Mutating a nanobody against a secretion system sorting domain

The starting design is a nanobody (VHH) that meets its target through its CDR3 loop. The target is a secretion system C-terminal sorting domain-containing protein from Candidatus Coatesbacteria bacterium RBG_13_66_14. Nothing here is measured: structures and outcomes alike are computed predictions.

Target: MNFPGPRGKLALSVYPSPASGSFTVDYTLPVDGRISISLYDLSGRRVATLLDEETAAGRHELTYDASPLLPGVYLVHFDTDAGSLTRRVVVAR

Starting design: QVQLQESGGGLVQAGGSLKLSCTASGLTFSDYGFGWFRQIARKKREFVASINSSGSNTNYLDSVKGRFIISRDDAKNTLYLQMNSLKPEDTAVYYCAAADDDGHLYLEIAYSYWGQGTQVTVSS

Co-folded model of the target and the binder:
Amino acid sequence: MNFPGPRGKLALSVYPSPASGSFTVDYTLPVDGRISISLYDLSGRRVATLLDEETAAGRHELTYDASPLLPGVYLVHFDTDAGSLTRRVVVAR
Amino acid sequence: QVQLQESGGGLVQAGGSLKLSCTASGLTFSDYGFGWFRQIARKKREFVASINSSGSNTNYLDSVKGRFIISRDDAKNTLYLQMNSLKPEDTAVYYCAAADDDGHLYLEIAYSYWGQGTQVTVSS
Repeated sequence: MNFPGPRGKLALSVYPSPASGSFTVDYTLPVDGRISISLYDLSGRRVATLLDEETAAGRHELTYDASPLLPGVYLVHFDTDAGSLTRRVVVAR
Repeated sequence: QVQLQESGGGLVQAGGSLKLSCTASGLTFSDYGFGWFRQIARKKREFVASINSSGSNTNYLDSVKGRFIISRDDAKNTLYLQMNSLKPEDTAVYYCAAADDDGHLYLEIAYSYWGQGTQVTVSS
């Protein structure tokens, strides 16, 4: 589990990894704004959009049901006006 | 605030050389992997080269292997791309980028911070 940084620090943590059903995306936005969180496979193809909306500054989390996904390594991409972060998650059965 | 600034681009004859620099501020340089990407007009930005945070692993686009050398100088917070034996098809805007996770540095989405780019033009 990652602790959020101070206000004004972009952060992303994804757990558990490996995930056997769902995983949690824990993210911190430094300034109010529109963000997106998407899931990519290792070929760089987007396989899901988890969130795309205006979001208040601060720490947030969401849970994504990964049960439809094939086992493998995926990338969670958090994109904001302040920058972007990417974290690996392993989906297992 | 993290900033990446490229320099060293310009016009060069085919067969010539250029060395690009990318200075980074607002981050702990040694914690980051870095990559160079290029965008040829009206095409998708493509991976050129990467170097991991320790400097132990480098990767290259096949078409630049043996001609381009990525390196880093952590004491100067600077990333380099030595480009030799340049060809007209190397003409592009070159971008440096920083990732705080060393995995999958060939993928554009792995990178958190990007420079504004520097133009390299190779004339025949």

Numbering runs sequentially along each chain and follows no antibody scheme. The binder's D100 forms a salt bridge with target R87, and its H104 rests against target L42 and R88. Along one target loop, binder Y106 hydrogen-bonds to the backbone of L42 and binder L107 lies against G44. Binder I109 sits on the target's strand residues Y40, L75 and H77, with backbone hydrogen bonds to H77 and T86. Binder Y111 and S112 both hydrogen-bond to target S84.

Each step mutates the binder and is compared with the working design, the best one so far.

1. Q: After D101→E in CDR3, how well is this binder expected to bind? A: Probably better than before. D101 only grazes target T86 and R88. E101 lies against target R87, forms a salt bridge with it and hydrogen-bonds to the backbone of R88. The charge is unchanged, so the benefit seems to come from the reach of one extra methylene. E101 enters the working design.

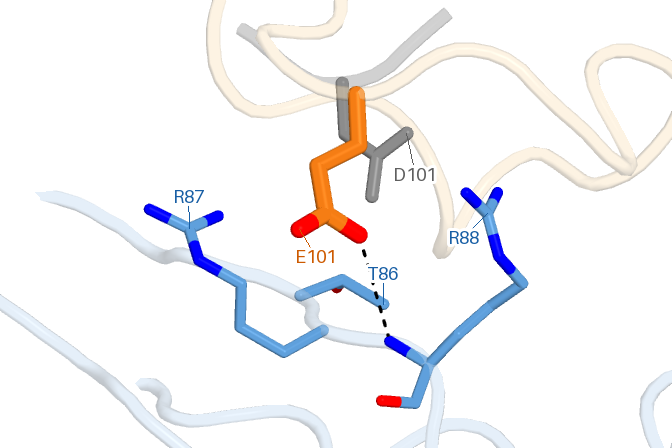
D101→E beside target T86, R87 and R88, with the old side chain gray, the new one orange and the target's residues blue. In every panel, a dashed line is a polar contact in that particular model; a bond that most other predictions lack is treated as absent in the text.

2. Q: Is A110→M in CDR3 positive, negative or null for predicted affinity? A: Positive, most likely. Alanine hardly reaches target T86, whereas methionine settles against both L75 and T86. A long, flexible, nonpolar side chain plausibly covers strand surface that a methyl group leaves open. Binder E101 also gains a salt bridge with target R88. M110 is kept.

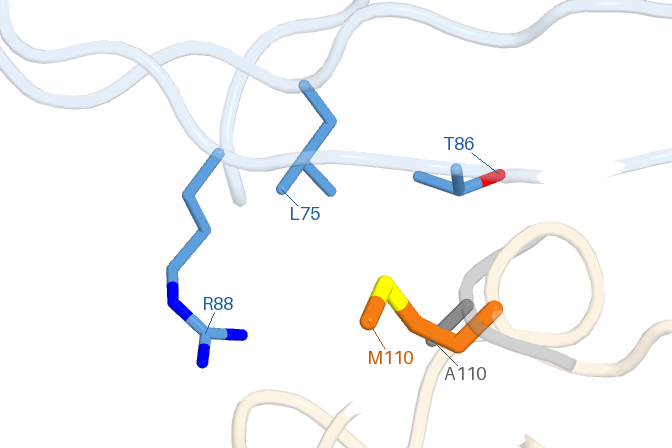
A110→M with target L75, T86 and R88.

3. Q: Suppose we swap in G103→Y in CDR3. Would that be an upgrade for binding? A: Yes, a predicted upgrade. Glycine makes only glancing contact with target R88, while tyrosine leans on that residue and hydrogen-bonds to its backbone. This apparently outweighs two losses at target R88: the salt bridge from binder E101 and a backbone hydrogen bond from binder D102. Y103 carries forward.

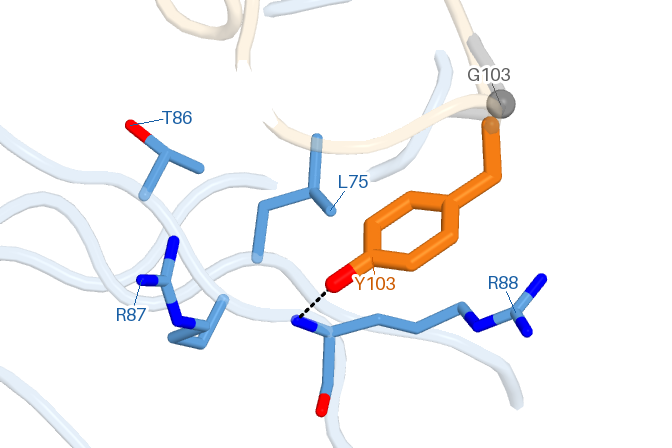
G103→Y with target L75, T86, R87 and R88.

4. Q: Is D100→Q in CDR3 a gain-of-affinity mutation? A: No, it sharply reduces predicted affinity. The salt bridge from D100 to target R87 disappears, and glutamine merely brushes target L85 and R87. An amide can form hydrogen bonds, but it lacks the negative charge that complements arginine. The working design keeps D100.

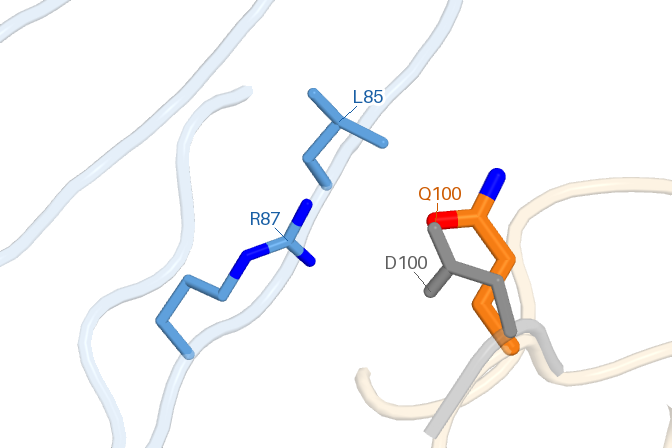
D100→Q with target L85 and R87.

5. Q: Take the Y111→R variant, also in CDR3: does binding to the target drop? A: Yes, it is predicted to drop steeply. By now Y111 has only faint contact with target S84, yet with arginine there the binder cannot be placed reliably. The contacts do not explain this. Tyrosine may support the loop's shape, or added positive charge may be unwelcome near an arginine-bearing surface. Y111 stays.

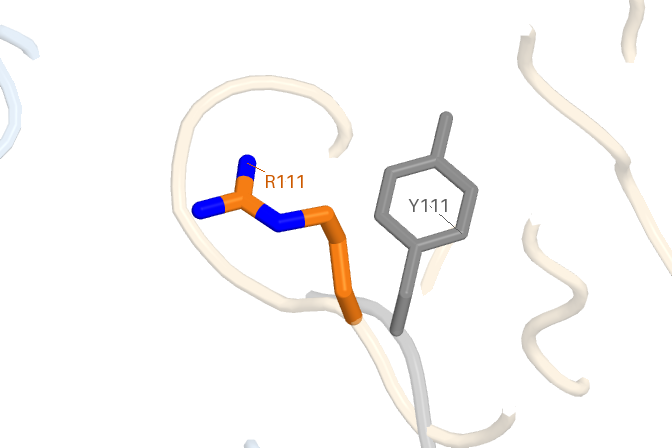
Y111→R, with the variant laid onto the earlier design's pose and no target residue near enough to draw.

6. Q: A quick check on S53→R in CDR2: gain, loss or wash? A: A wash, as modelled. Neither serine nor arginine keeps up any contact with the target, which probably explains why so large a change in size and charge matters so little. The mutation is not carried forward.

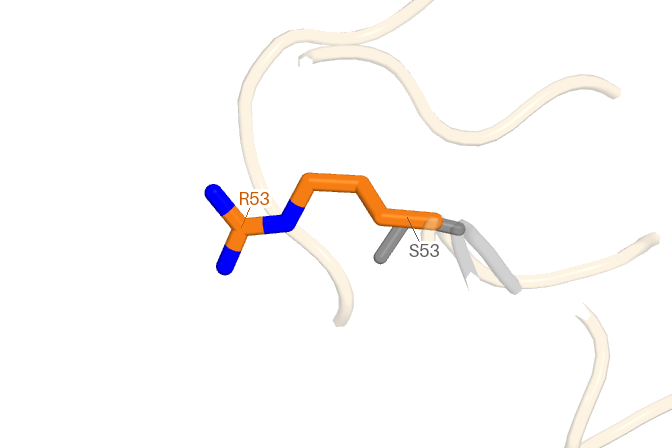
S53→R, with no target residue near enough to draw.

7. Q: After Y103→L and L107→F together in CDR3, how well is the binder expected to bind? A: Probably much less well than before. L103 still rests on target R88 but cannot make tyrosine's hydrogen bond to its backbone. F107 spreads across target L42, S43, G44 and L75, where leucine touches only L42, and binder Y106 loses its hydrogen bond to the L42 backbone. The wider contact seems not to repay the lost bonds, though we cannot divide the blame between the mutations. Both are dropped.

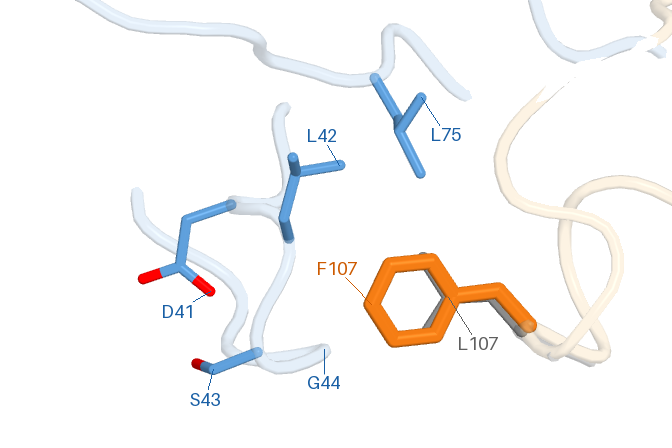
L107→F with target D41, L42, S43, G44 and L75.

8. Q: Is D100→A positive, negative or null for predicted affinity? A: Strongly negative, most likely. Alanine gives up the salt bridge with target R87 and has no lasting contact in its place. Since a small neutral residue fares badly just as the larger glutamine does, the missing carboxylate is a likelier cause than crowding. D100 remains.

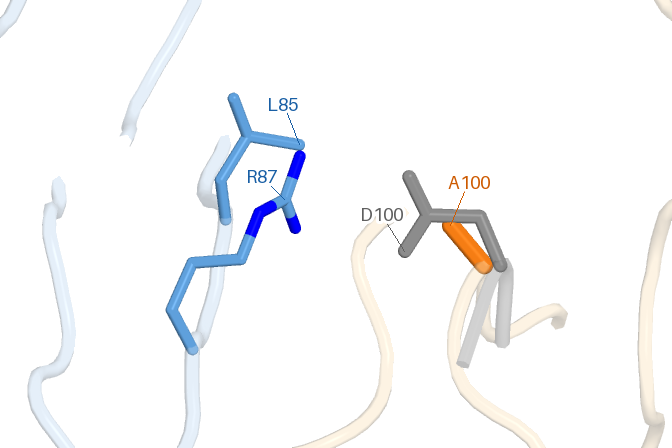
D100→A with target L85 and R87.

9. Q: Suppose we put I109→H into CDR3. Would that be an upgrade? A: No, a large predicted downgrade. Isoleucine lies on target Y40, L75 and H77, and histidine keeps Y40 and H77 but loses L75. The backbone hydrogen bond to target T86 survives, and others appear, from H109 to target H77 and from binder Y111 to target S84. Even so, a flat polar ring seems a poor substitute for branched hydrocarbon on this patch. I109 stays.

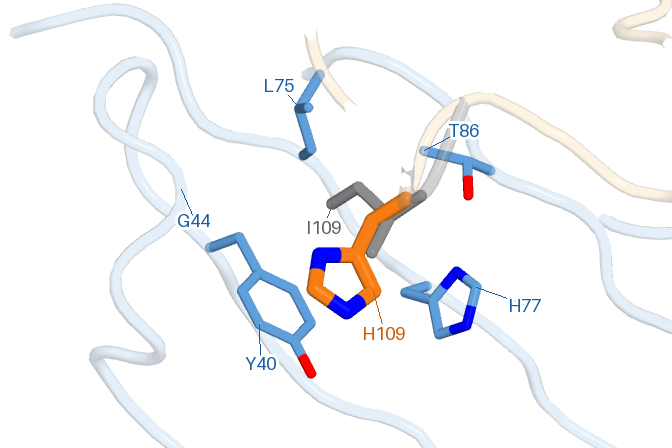
I109→H with target Y40, G44, L75, H77 and T86.

10. Q: Does I109→K gain affinity? A: No, predicted affinity falls a long way. The variant has no dependable bound position, so we cannot say what replaces isoleucine's contacts with target Y40, L75 and H77. Burying a charged amine on a largely nonpolar patch would be costly, a reading consistent with the histidine result. The working design is unchanged.

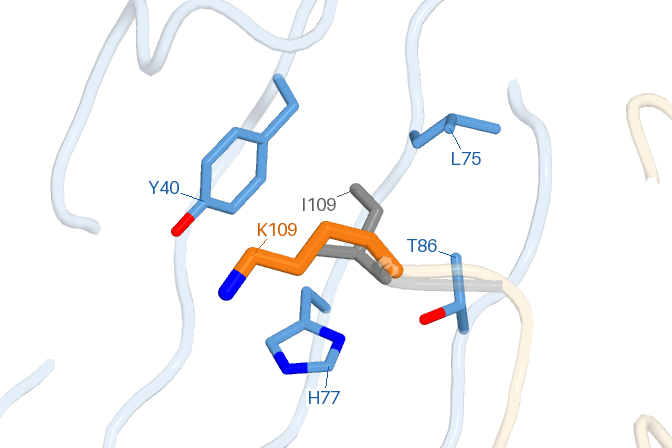
I109→K with target Y40, L75, H77 and T86.

11. Q: Consider the Y103→E variant: does binding drop? A: Yes, it is expected to drop. Glutamate beside target R88 might look like a natural pairing, but it only lies against the arginine, with no salt bridge, and tyrosine's hydrogen bond to the R88 backbone is gone. The ring and hydroxyl appear to serve this position better than a charge does. Y103 is retained.

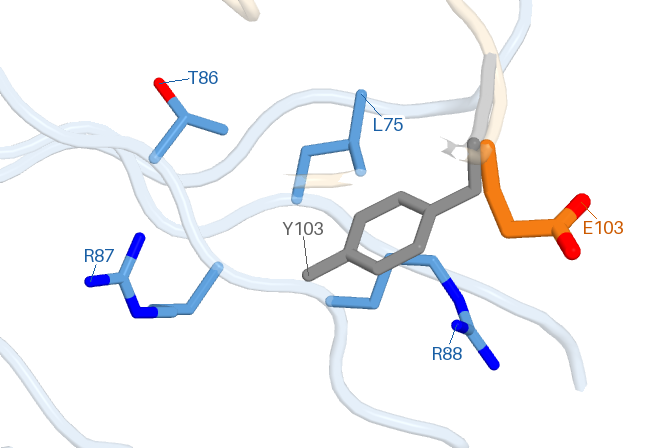
Y103→E with target L75, T86, R87 and R88.

12. Q: And M110→T: gain, loss or wash? A: A large computed loss. Threonine scarcely reaches target L75 and T86, both of which methionine covers. Like the original alanine, it is probably too short for the gap, and its hydroxyl offers little to a leucine. M110 stays.

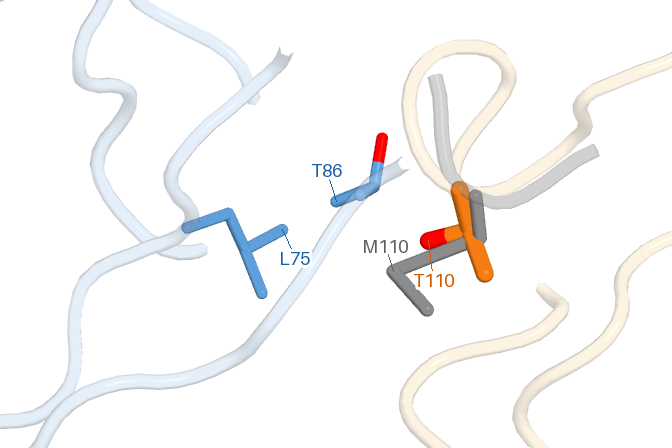
M110→T with target L75 and T86.

13. Q: After D100→N, how well is the binder expected to bind? A: Probably far less well than before. Asparagine finds contacts of its own, resting on target L85 and hydrogen-bonding to the backbone of T86, but the salt bridge with R87 is lost. Because asparagine is nearly the same shape as aspartate, this is the clearest sign that the charge is what counts. D100 is kept.

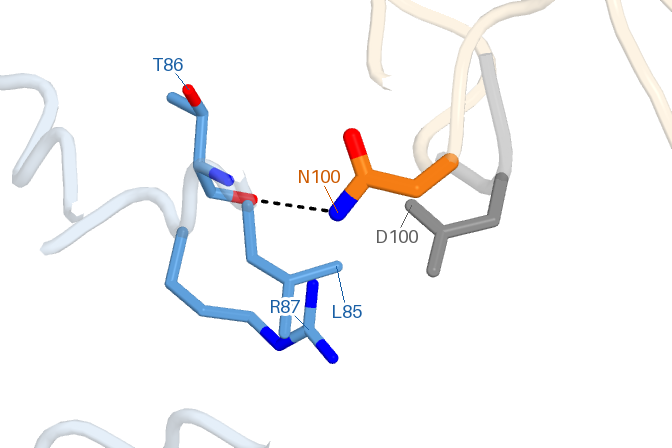
D100→N with target L85, T86 and R87.

14. Q: Is N52→G in CDR2, together with H104→Y in CDR3, positive, negative or null for predicted affinity? A: Positive, most likely. Position 52 has no persistent target contact with either residue. H104 rests on target L42, and Y104 extends that contact to V73. A larger aromatic ring suits those two nonpolar side chains, making it the more visible explanation, but neither mutation is tested alone. Both enter the working design.

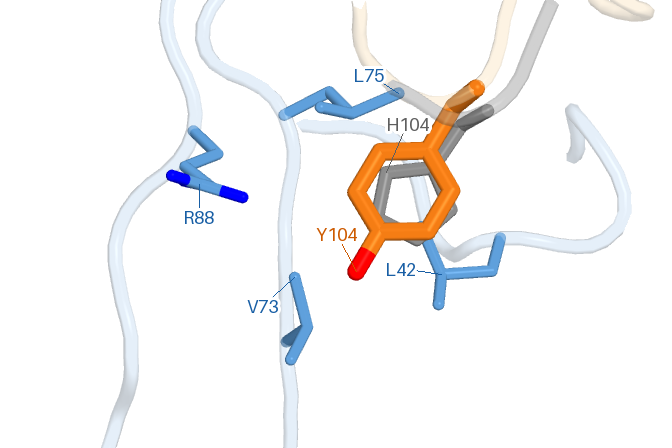
H104→Y with target L42, V73, L75 and R88.

15. Q: Suppose we swap in D31→N in CDR1. Is that an upgrade? A: No, the prediction is more of a wash. Neither residue holds a contact with the target. The same exchange that is so costly at position 100 makes little difference here, presumably because this aspartate has no steady partner to lose. D31 stays.

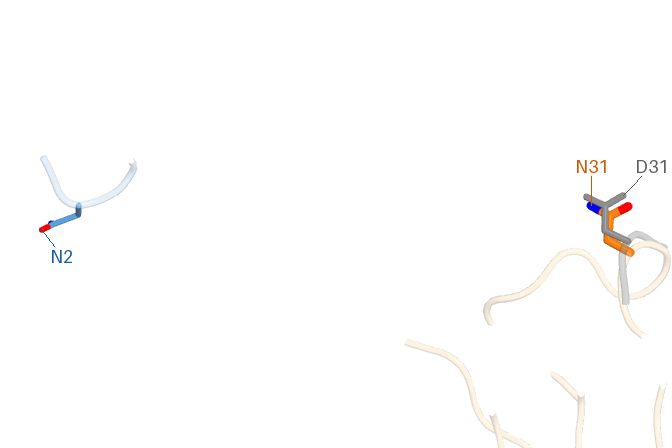
D31→N with target N2.

16. Q: Is E101→Y a gain-of-affinity mutation? A: No, it greatly reduces predicted affinity. Tyrosine lies against target R88, abandoning glutamate's contact and salt bridge with R87, and binder Y103 loses its hydrogen bond to the R88 backbone. New contacts from binder Y104 to target L75 and from binder L107 to target G44 apparently fall well short of compensating. E101 remains.

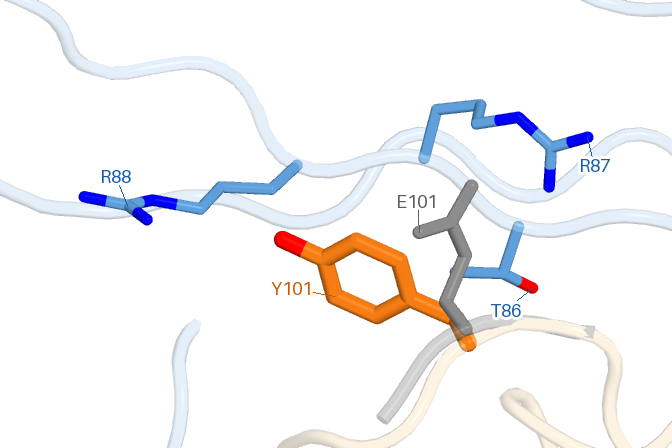
E101→Y with target T86, R87 and R88.

17. Q: Take E101→D with Y103→G, which restores both starting residues: does binding drop? A: Yes, the prediction is that it drops. D101 forms a salt bridge with target R88 instead of R87, and G103 only skims R88, without tyrosine's hydrogen bond. Binder Y104 gains contact with target R88, while binder I109 loses a backbone hydrogen bond to target H77. This step cannot separate the two mutations, but it agrees with steps 1 and 3. Neither is adopted.

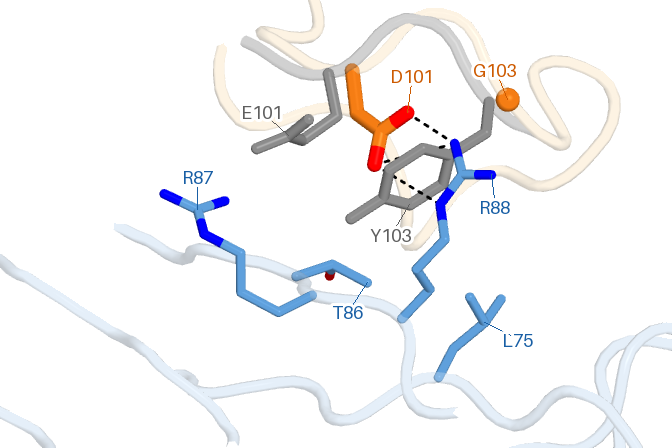
Y103→G and E101→D with target L75, T86, R87 and R88.

The best design overall is the one from step 14, carrying N52→G, D101→E, G103→Y, H104→Y and A110→M. It is predicted to bind far better than the starting design, and its interface is modelled with confidence.

Final design: QVQLQESGGGLVQAGGSLKLSCTASGLTFSDYGFGWFRQIARKKREFVASIGSSGSNTNYLDSVKGRFIISRDDAKNTLYLQMNSLKPEDTAVYYCAAADEDYYLYLEIMYSYWGQGTQVTVSS

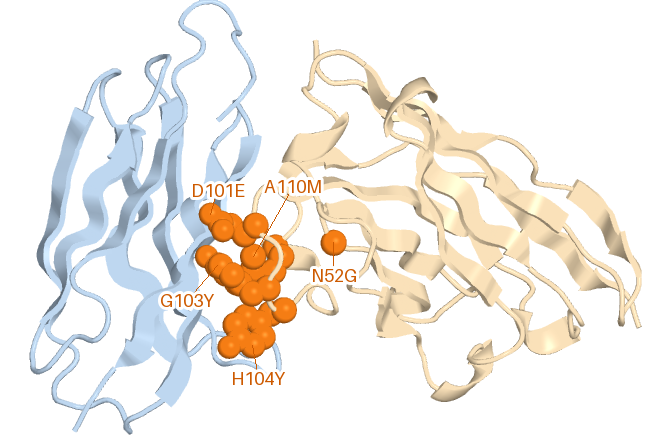
The whole final complex, with the target pale blue, the binder pale orange and the side chains that differ from the start shown as orange spheres.

What does this target want from a binder? The predictions favor a CDR3 that combines charge pairing with nonpolar cover. Target R87 calls for acids: aspartate at binder position 100 and the longer glutamate at 101. Target R88 is best met by tyrosine at 103, which both leans on it and bonds to its backbone. The target's strand surface at Y40, L75, H77 and T86 suits isoleucine at 109 and methionine at 110. Binder Y104 covers target L42 and V73, though its benefit is seen only together with G52. Binder Y106 and L107 hold target L42, and binder S112 bonds to the backbone of target S84.

The predictions argue against neutral residues at binder positions 100 and 101, polar or charged ones at 109, short ones at 110, glycine or glutamate at 103, arginine at 111, and the pairing of L103 with F107. The single mutations tried in CDR1 and CDR2 change little. At the interface, extra contacts are not expected to help much if they come at the cost of a salt bridge to target R87 or a good nonpolar fit on target L75.